A minibinder against a PIN domain-containing protein: successive swaps at a helical target face

The target was a PIN domain-containing protein from Gemmatimonadota, and the sequence used may be only one domain of it. PIN domains are a widespread family that includes many nucleases.

Target sequence: MKLLLDINVLLDVLLRREPWDESAAHLLTRIERGEASGFVAGHTLTTIHYIVSRARDRQSAAAAISDLLRFLDVVPVEKVDFSQALVLPIDDFEDAVQGAAALKIGADYVVTRDEAGFRALSIPSVNPGEILSLL

The starting design was a minibinder of 65 residues, modelled as three helices joined by loops.

Starting design: MNKFEKELLKKYPEAESNSALIFRIMFWIYVYENPEKYGLKDPEGKKLSKERLKEYKKQLKELLQ

In silico complex, binder last:
């Protein structure tokens, strides 16, 4: 089972955003245990570093990236993937790039708290609590 | 400061200097100390939890010196 993880699910654990951080952490440990293959888009990692740097500090941002790389594989985002993102009916371009990454790897689900934001994909969306029931 | 961080400071008051690195480490220690809660209760999951706890506890010791 291949899962594309939305940036906000990852930020929930990295920034301890209650109550969503617990199910996000639980999902990451199930991925680490090998129950699913977790993926993050390459551009998403740079955005995470920026957000955590501003919310905490640069050392914490580097540690956060190191944590994510322990759990997740990275989807390489190429010119064709950005071109696809521009034509997806997803308003937010960063989400559109995540959607293109999900299509590229043939993800079974996009894991997100904003299922409506990814509704236009042929790939179903689920929140972390729901995906834990499917593992 | 969220509920998790408040509870953690009660257990480890020396983390009061509010290092985000210390809170990060303590969160993962909590996760791996509770393998049943985080889907790690099988033998392979418990082995993983023990390995991660060793790594994070070493990091914590280094940061608290």
């Amino acid at each position: 089972m291949k899962l594309l993880l939305d940036i906000n699910v990852l930020l929930d654990v990295l920034l301890r955003r209650e109550p969503w951080d617990e199910s996000a952490a639980h999902l990451l440990t199930r991925i680490e245990r090998g129950e699913a293959s977790g993926f993050v888009a390459g551009h998403t990692l740079t955005t995470i570093h920026y957000i955590v740097s501003r919310a905490r500090d640069r050392q914490s941002a580097a540690a956060a990236i190191s944590d994510l790389l322990r759990f997740l594989d990275v989807v390489p985002v190429e010119k064709v993937d950005f071109s696809q993102a521009l034509v997806l009916p997803i308003d937010d371009f960063e989400d559109a790039v995540q959607g293109a990454a999900a299509l590229k790897i043939g993800a079974d689900y996009v894991v997100t708290r904003d299922e409506a934001g990814f509704r236009a994909l042929s790939i179903p969306s689920v929140n972390p609590g729901e995906i834990l029931s499917l593992l | 400061m969220n509920k998790f961080e408040k509870e953690l400071l009660k257990k480890y008051p020396e983390a009061e200097s509010n290092s985000a690195l210390i809170f990060r480490i303590m969160f993962w220690i909590y996760v791996y100390e509770n393998p049943e809660k985080y889907g790690l209760k099988d033998p392979e999951g418990k082995k993983l939890s023990k390995e991660r706890l060793k790594e994070y506890k070493k990091q914590l010791k280094e940061l608290l010196q």

Both the structures and the outcomes given here are computed, not measured: a model scored each predicted interface, and no binding was tested.

In its modelled pose, the starting binder lay mostly against target helices. Its second helix held the centre, where binder Arg24 formed a salt bridge with target Asp67 and binder Trp28 packed on Val13 and Phe71. Binder Tyr38, in the following loop, covered target Ala25, His26 and Thr29. Binder Asp42 and Glu44 paired with target Arg33, while binder Arg52 and Tyr56, on the third helix, reached Glu32, Asp67 and Arg70. Each mutant below carried its swaps on the best design so far.

The first mutant carried Asp42Ser, in the loop before the third helix. The modelled interface deteriorated badly, and the starting design was kept. Asp42 had packed on target Arg33 and formed a salt bridge with it. Serine has no charge to offer that arginine, which probably contributed, although the mutant's own pose was too uncertain to show new contacts.

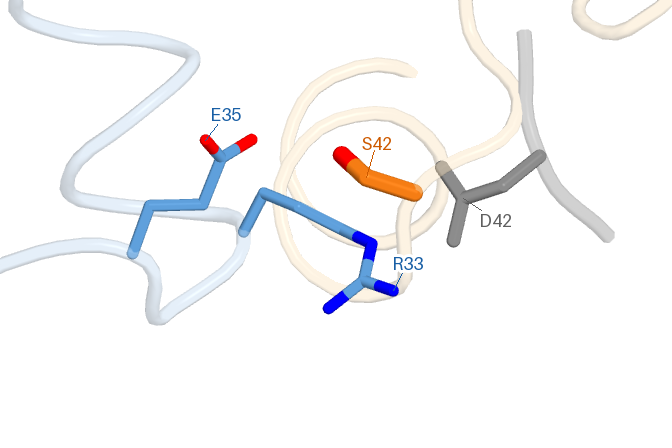
Asp42Ser, laid onto the earlier design's pose, with the old side chain in gray, the new one in orange and target Arg33 and Glu35 in blue. The close-ups each come from a single predicted structure, whose polar contacts are dashed; the description keeps to bonds found in a majority of the models.

The next mutant combined Arg24Lys, on the second helix, with Tyr38Asn, in the loop after it. It scored far below the best design so far and was dropped. Arg24 had packed on target Ala63 and bridged to Asp67; Tyr38 had packed on Ala25, His26 and Thr29. Lysine keeps the positive charge, but asparagine gives up the aromatic ring, a likely loss beside these residues. The pair was not separated, and the model placed neither new side chain reliably.

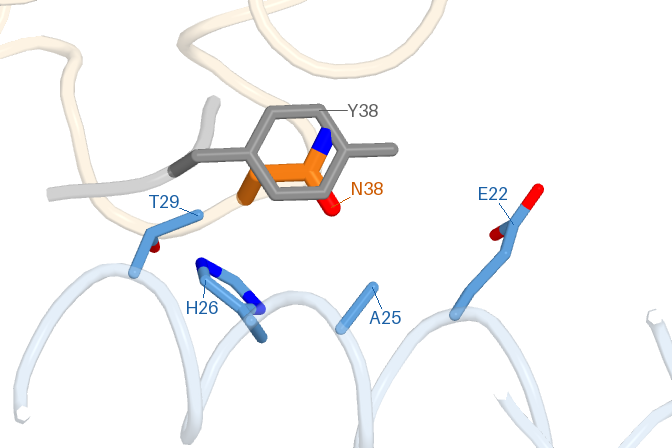
Tyr38Asn, shown with target Glu22, Ala25, His26 and Thr29.

Asn2Trp, near the start of the chain, and Lys37Tyr, in the loop after the second helix, were then made together. This mutant was predicted to destabilize the complex strongly, so the starting design still stood. The Asn2 side chain had hydrogen-bonded to the backbone of target Arg16, and Lys37 had formed a salt bridge with target Glu22. Tyrosine cannot replace that positive charge, a plausible part of the loss, but the shares of the two swaps remain unknown.

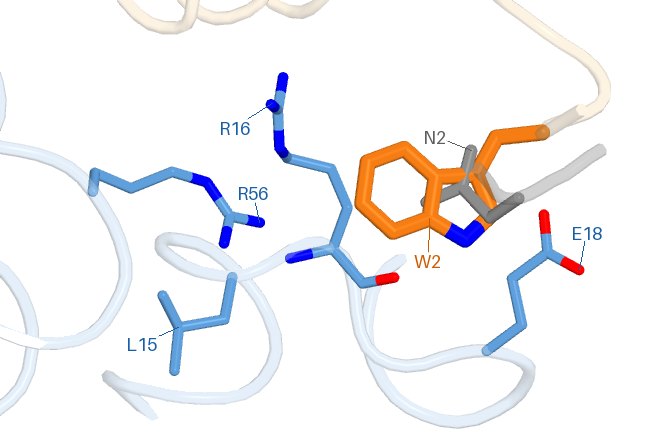
Asn2Trp, shown with target Leu15, Arg16, Glu18 and Arg56.

Tyr32Trp changed one aromatic residue for another on the second helix. The score again fell far below that of the best design so far, and the swap was not retained. Tyr32 had hydrogen-bonded to target Glu32 and Arg70. The larger tryptophan may not have fitted between these charged residues, though without a dependable pose this stays a guess.

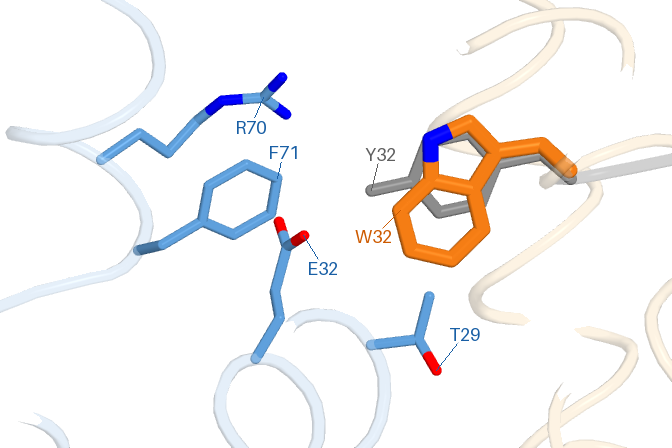
Tyr32Trp, shown with target Thr29, Glu32, Arg70 and Phe71.

Leu48Phe enlarged a hydrophobic side chain on the third helix. The modelled interface deteriorated severely, leaving the starting design in place. Leu48 had packed on target Glu32, its only listed contact. The added bulk of phenylalanine may have been poorly tolerated there, but the contacts alone do not account for so large a drop.

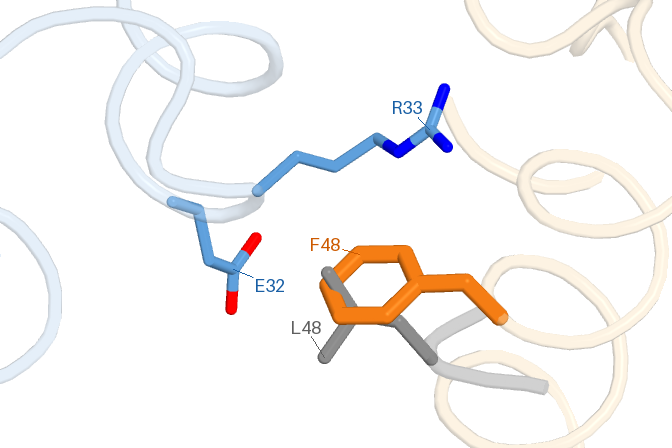
Leu48Phe, shown with target Glu32 and Arg33.

Leu21Asp put a charged residue in place of a greasy one on the second helix. This mutant scored above the starting design and became the best design so far. Leu21 had packed on target Gln59; Asp21 instead made a hydrogen bond through its backbone to Ser60. A polar side chain probably suits this polar patch better than leucine. Elsewhere, binder Glu5 gained a salt bridge with target Arg56, and Arg24 now also packed on Asp67.

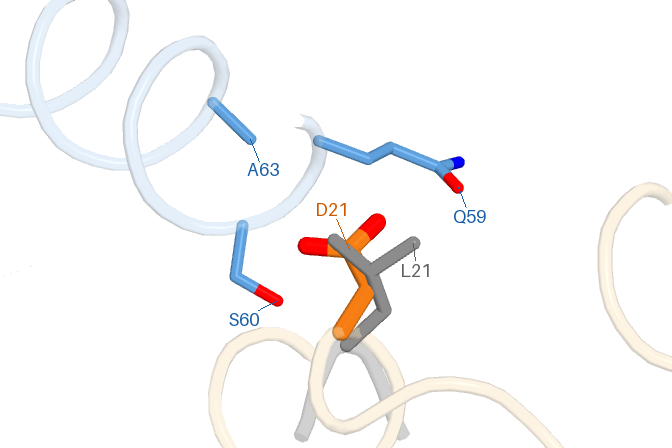
Leu21Asp, shown with target Gln59, Ser60 and Ala63.

Arg24Met was tried next, alone on the second helix. It was predicted to destabilize the complex by a wide margin, and the Asp21 design was kept. Arg24 had packed on target Ala63 and Asp67 and held a salt bridge with Asp67. Methionine is long enough to pack but carries no charge, so the lost pairing with Asp67 is the likeliest reason.

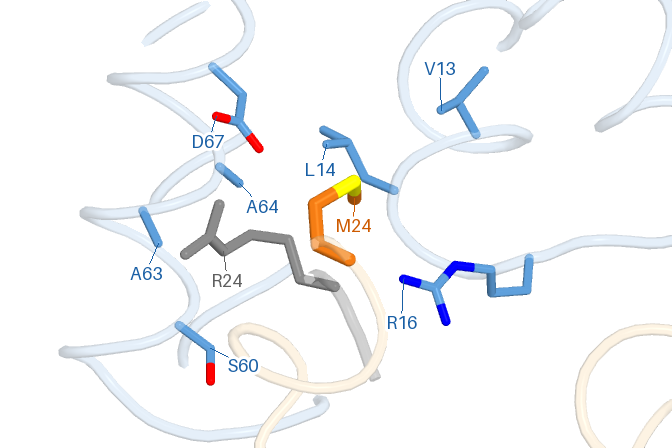
Arg24Met, shown with target Val13, Leu14, Arg16, Ser60, Ala63, Ala64 and Asp67.

Three swaps came together in the following mutant: Glu5Gln on the first helix, Val31Ile on the second and Gly39Ala in the loop beyond it. The score dropped far below the best design so far, and all three were discarded. Glu5 had formed a salt bridge with target Arg56, which neutral glutamine could not keep. Gly39 had hydrogen-bonded to His26 through its backbone, while Val31 had only grazed Thr29. The lost charge may have mattered, but no single swap can be blamed.

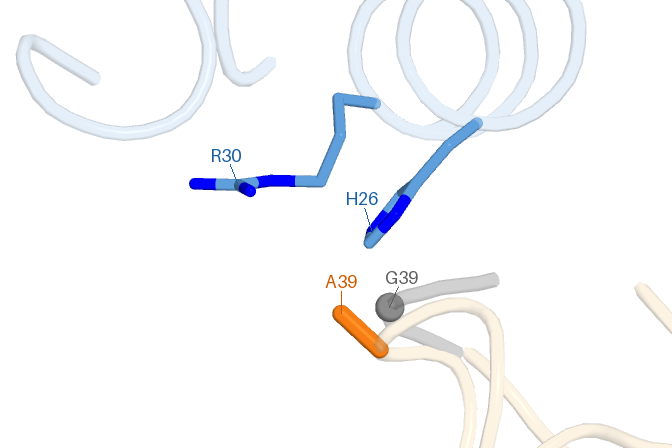
Gly39Ala, shown with target His26 and Arg30.

Ser19Thr, just before the second helix, was paired with Tyr38Ser, in the loop after it. The modelled interface was much worse, and the best design so far did not change. Tyr38 had by then also gained a hydrogen bond to target Glu22. Ser38 kept the backbone hydrogen bond to Thr29 and packed there, but lost its contacts with Glu22, Ala25 and His26; residue 19 had little contact before and none that lasted after. The missing aromatic surface probably weighed more than new contacts from binder Trp28 and Tyr30, though the swaps were not tested apart.

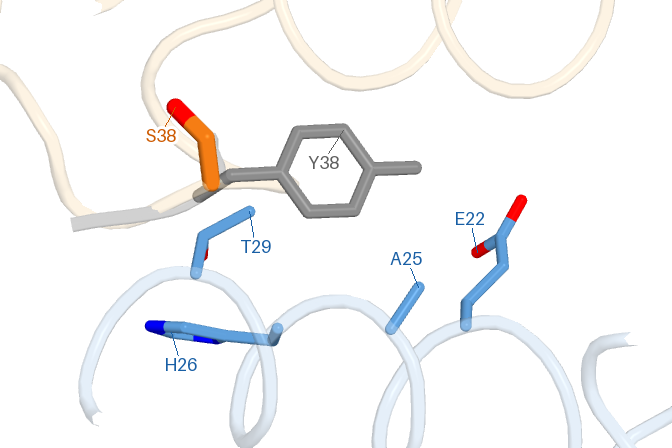
Tyr38Ser, shown with target Glu22, Ala25, His26 and Thr29.

Asn2Phe returned to the start of the chain, this time as a lone swap. It too scored far below the best design so far and was rejected. Phe2 still packed on target Arg16 and Glu18, but the side-chain hydrogen bond to the Arg16 backbone was gone. A greasy ring between two charged residues is probably a poor exchange for a polar group. The salt bridge from binder Glu5 to Arg56 also disappeared.

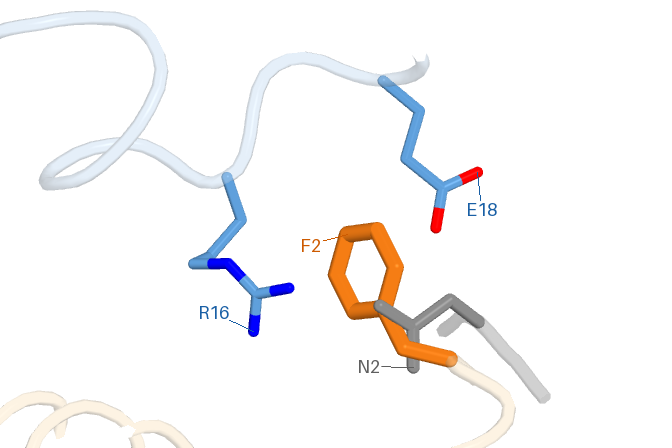
Asn2Phe, with the old binder laid onto the new pose, shown with target Arg16 and Glu18.

Tyr38Asn was now tested by itself. The modelled interface deteriorated, though less drastically than in most earlier failures, and Tyr38 was retained. Asn38 kept only the backbone hydrogen bond to target Thr29, losing the bond to Glu22 and the packing on Ala25, His26 and Thr29. With the backbone contact intact, the loss seems to lie in the missing aromatic side chain.

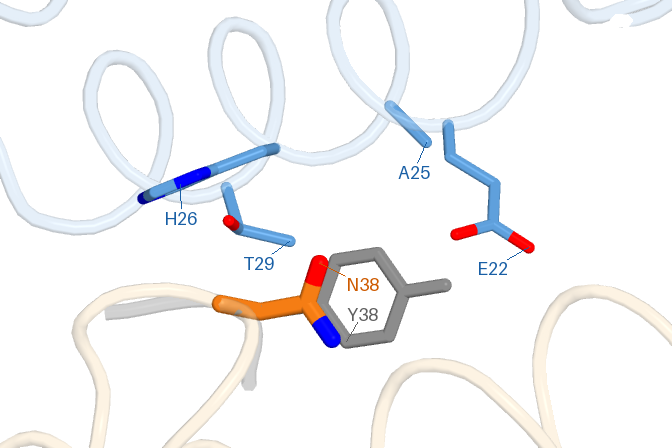
Tyr38Asn as a lone swap, shown with target Glu22, Ala25, His26 and Thr29.

Ala20Gly removed a methyl group near the start of the second helix. The complex was predicted to be more stable, and this mutant became the best design so far. Ala20 had packed on target Arg56, whereas Gly20 made only faint contact with Arg56, Asp57 and Ser60. Nearby, Asp21 packed on Ser60 and binder Phe23 on Arg56, but other contacts were lost. The smaller residue may ease a close approach, although the contacts do not settle the matter.

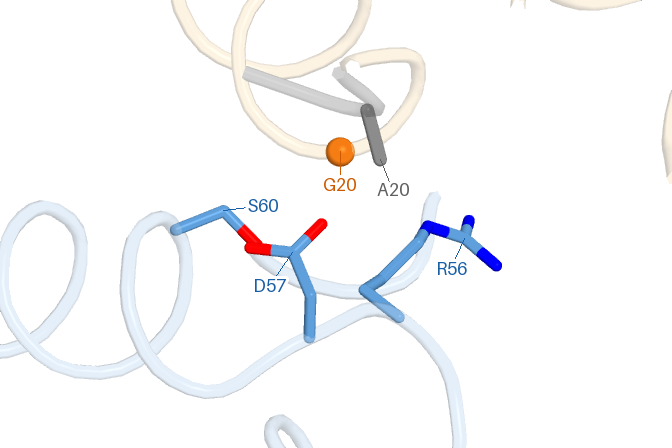
Ala20Gly, shown with target Arg56, Asp57 and Ser60.

Ser19Asp, Ile22Phe and Tyr38Phe were introduced together, the first two around the start of the second helix and the third in the loop after it. The modelled interface improved, and all three were carried forward. Phe38 lost the hydrogen bond to target Glu22 but still packed on Glu22, Ala25 and His26 and kept its backbone bond to Thr29; binder Tyr30 now hydrogen-bonded to Glu22. Retaining an aromatic ring at 38 probably helped preserve this patch. Asp19 sat near Asp57, a like charge that offers no obvious benefit, and Phe22 had no steady target contact. The gain cannot be assigned to any one swap.

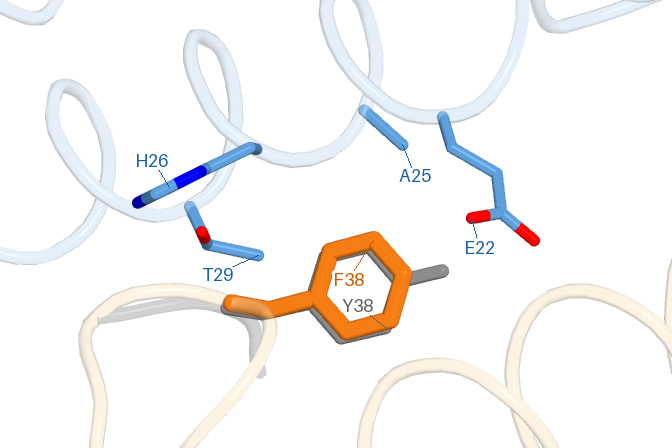
Tyr38Phe, shown with target Glu22, Ala25, His26 and Thr29.

The next mutant joined Asp21Leu and Arg24Val, on the second helix, with Gly39His, in the loop after it. It scored far below the best design so far and was abandoned. Leu21 packed on target Gln59 again, and His39 found contacts with His26, Arg30 and Arg33. Val24, however, only skimmed Ser60, Ala63 and Asp67, where Arg24 had packed on Ala63 and Ala64 and bridged to Asp67. Losing that charge pair is a likely contributor, but the three effects remain mixed.

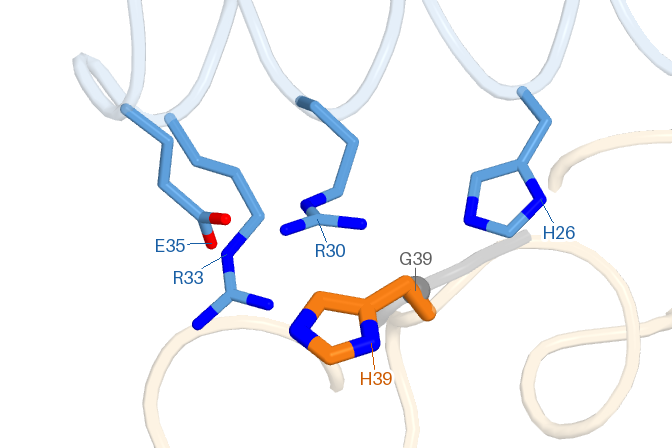
Gly39His, shown with target His26, Arg30, Arg33 and Glu35.

Asn2Asp, near the start of the chain, was combined with Leu8Gln on the first helix. The pair was predicted to stabilize the complex further and gave a new best design so far. Asn2 had hydrogen-bonded to the backbone of target Arg16; Asp2 formed a salt bridge with that arginine, and binder Glu5 gained one as well. Opposite charges offer a reasonable explanation. Residue 8 touched nothing on the target before or after, yet its share was not isolated.

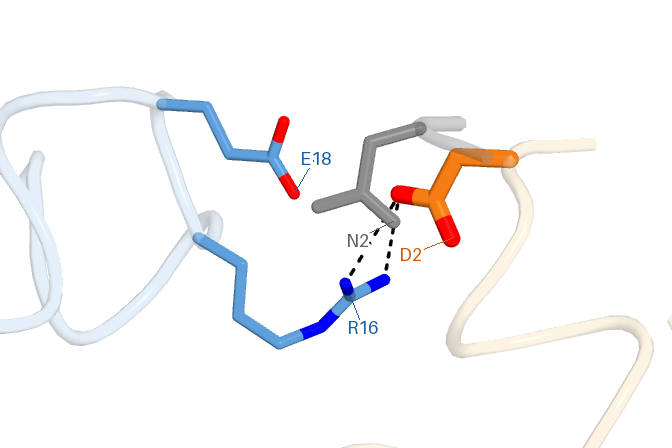
Asn2Asp, shown with target Arg16 and Glu18.

Gly20Thr put a larger, polar residue at the start of the second helix. The modelled interface scored below the best design so far, so Gly20 stayed. Thr20 actually gained contacts, packing on target Arg56 and hydrogen-bonding to Asp57 and Ser60. Yet the salt bridge from Glu5 to Arg56 was lost, as was Asp21's packing on Ser60. The extra bulk may have disturbed these neighbours.

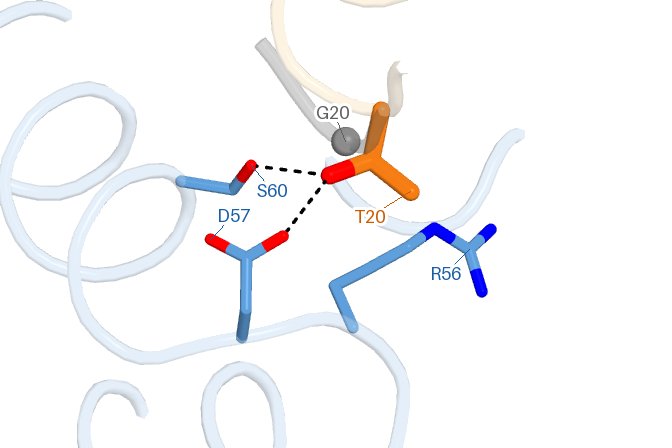
Gly20Thr, shown with target Arg56, Asp57 and Ser60.

The overall best was therefore the mutant that brought in Asn2Asp and Leu8Gln, which also carried Ser19Asp, Ala20Gly, Leu21Asp, Ile22Phe and Tyr38Phe. Its predicted interface was confident and scored far above that of the starting design.

Final design: MDKFEKEQLKKYPEAESNDGDFFRIMFWIYVYENPEKFGLKDPEGKKLSKERLKEYKKQLKELLQ

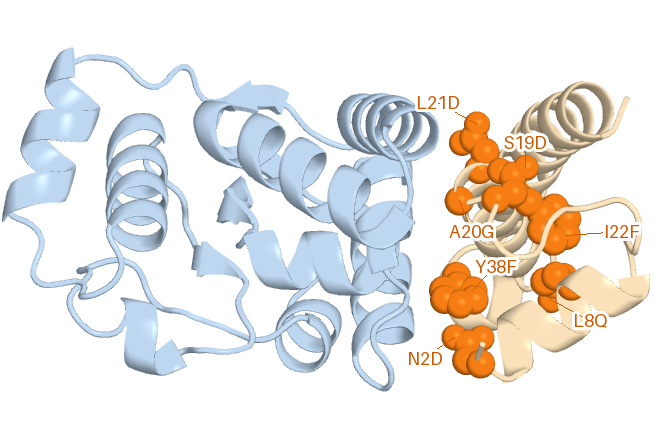
The whole final complex, with the target in pale blue, the binder in pale orange and the side chains that differ from the start as orange spheres.

Taken together, the predictions favoured a binder that matched this target's charges and kept an aromatic residue at its loop. Position 24 called for arginine, facing Asp67 beside Ala63 and Ala64: methionine alone failed badly, and lysine and valine failed in combinations. Position 38 favoured an aromatic side chain over Ala25 and His26; asparagine alone was worse, while phenylalanine succeeded only alongside other swaps. At position 2, near Arg16, a small polar or acidic residue looked preferable to a large aromatic one, though aspartate was never tested alone. Position 21 favoured aspartate over leucine near Ser60, and position 20 favoured glycine over both alanine and threonine. Asp42, Tyr32 and Leu48 were best left alone, since the single swap tried at each was heavily penalized. Lys37, Glu5 and Gly39 were disturbed only in combinations, so keeping them is the cautious choice. What the predictions advised against was stripping charge from residues paired with Arg33 or Asp67, trimming the aromatic residue at 38, and adding bulk at position 20.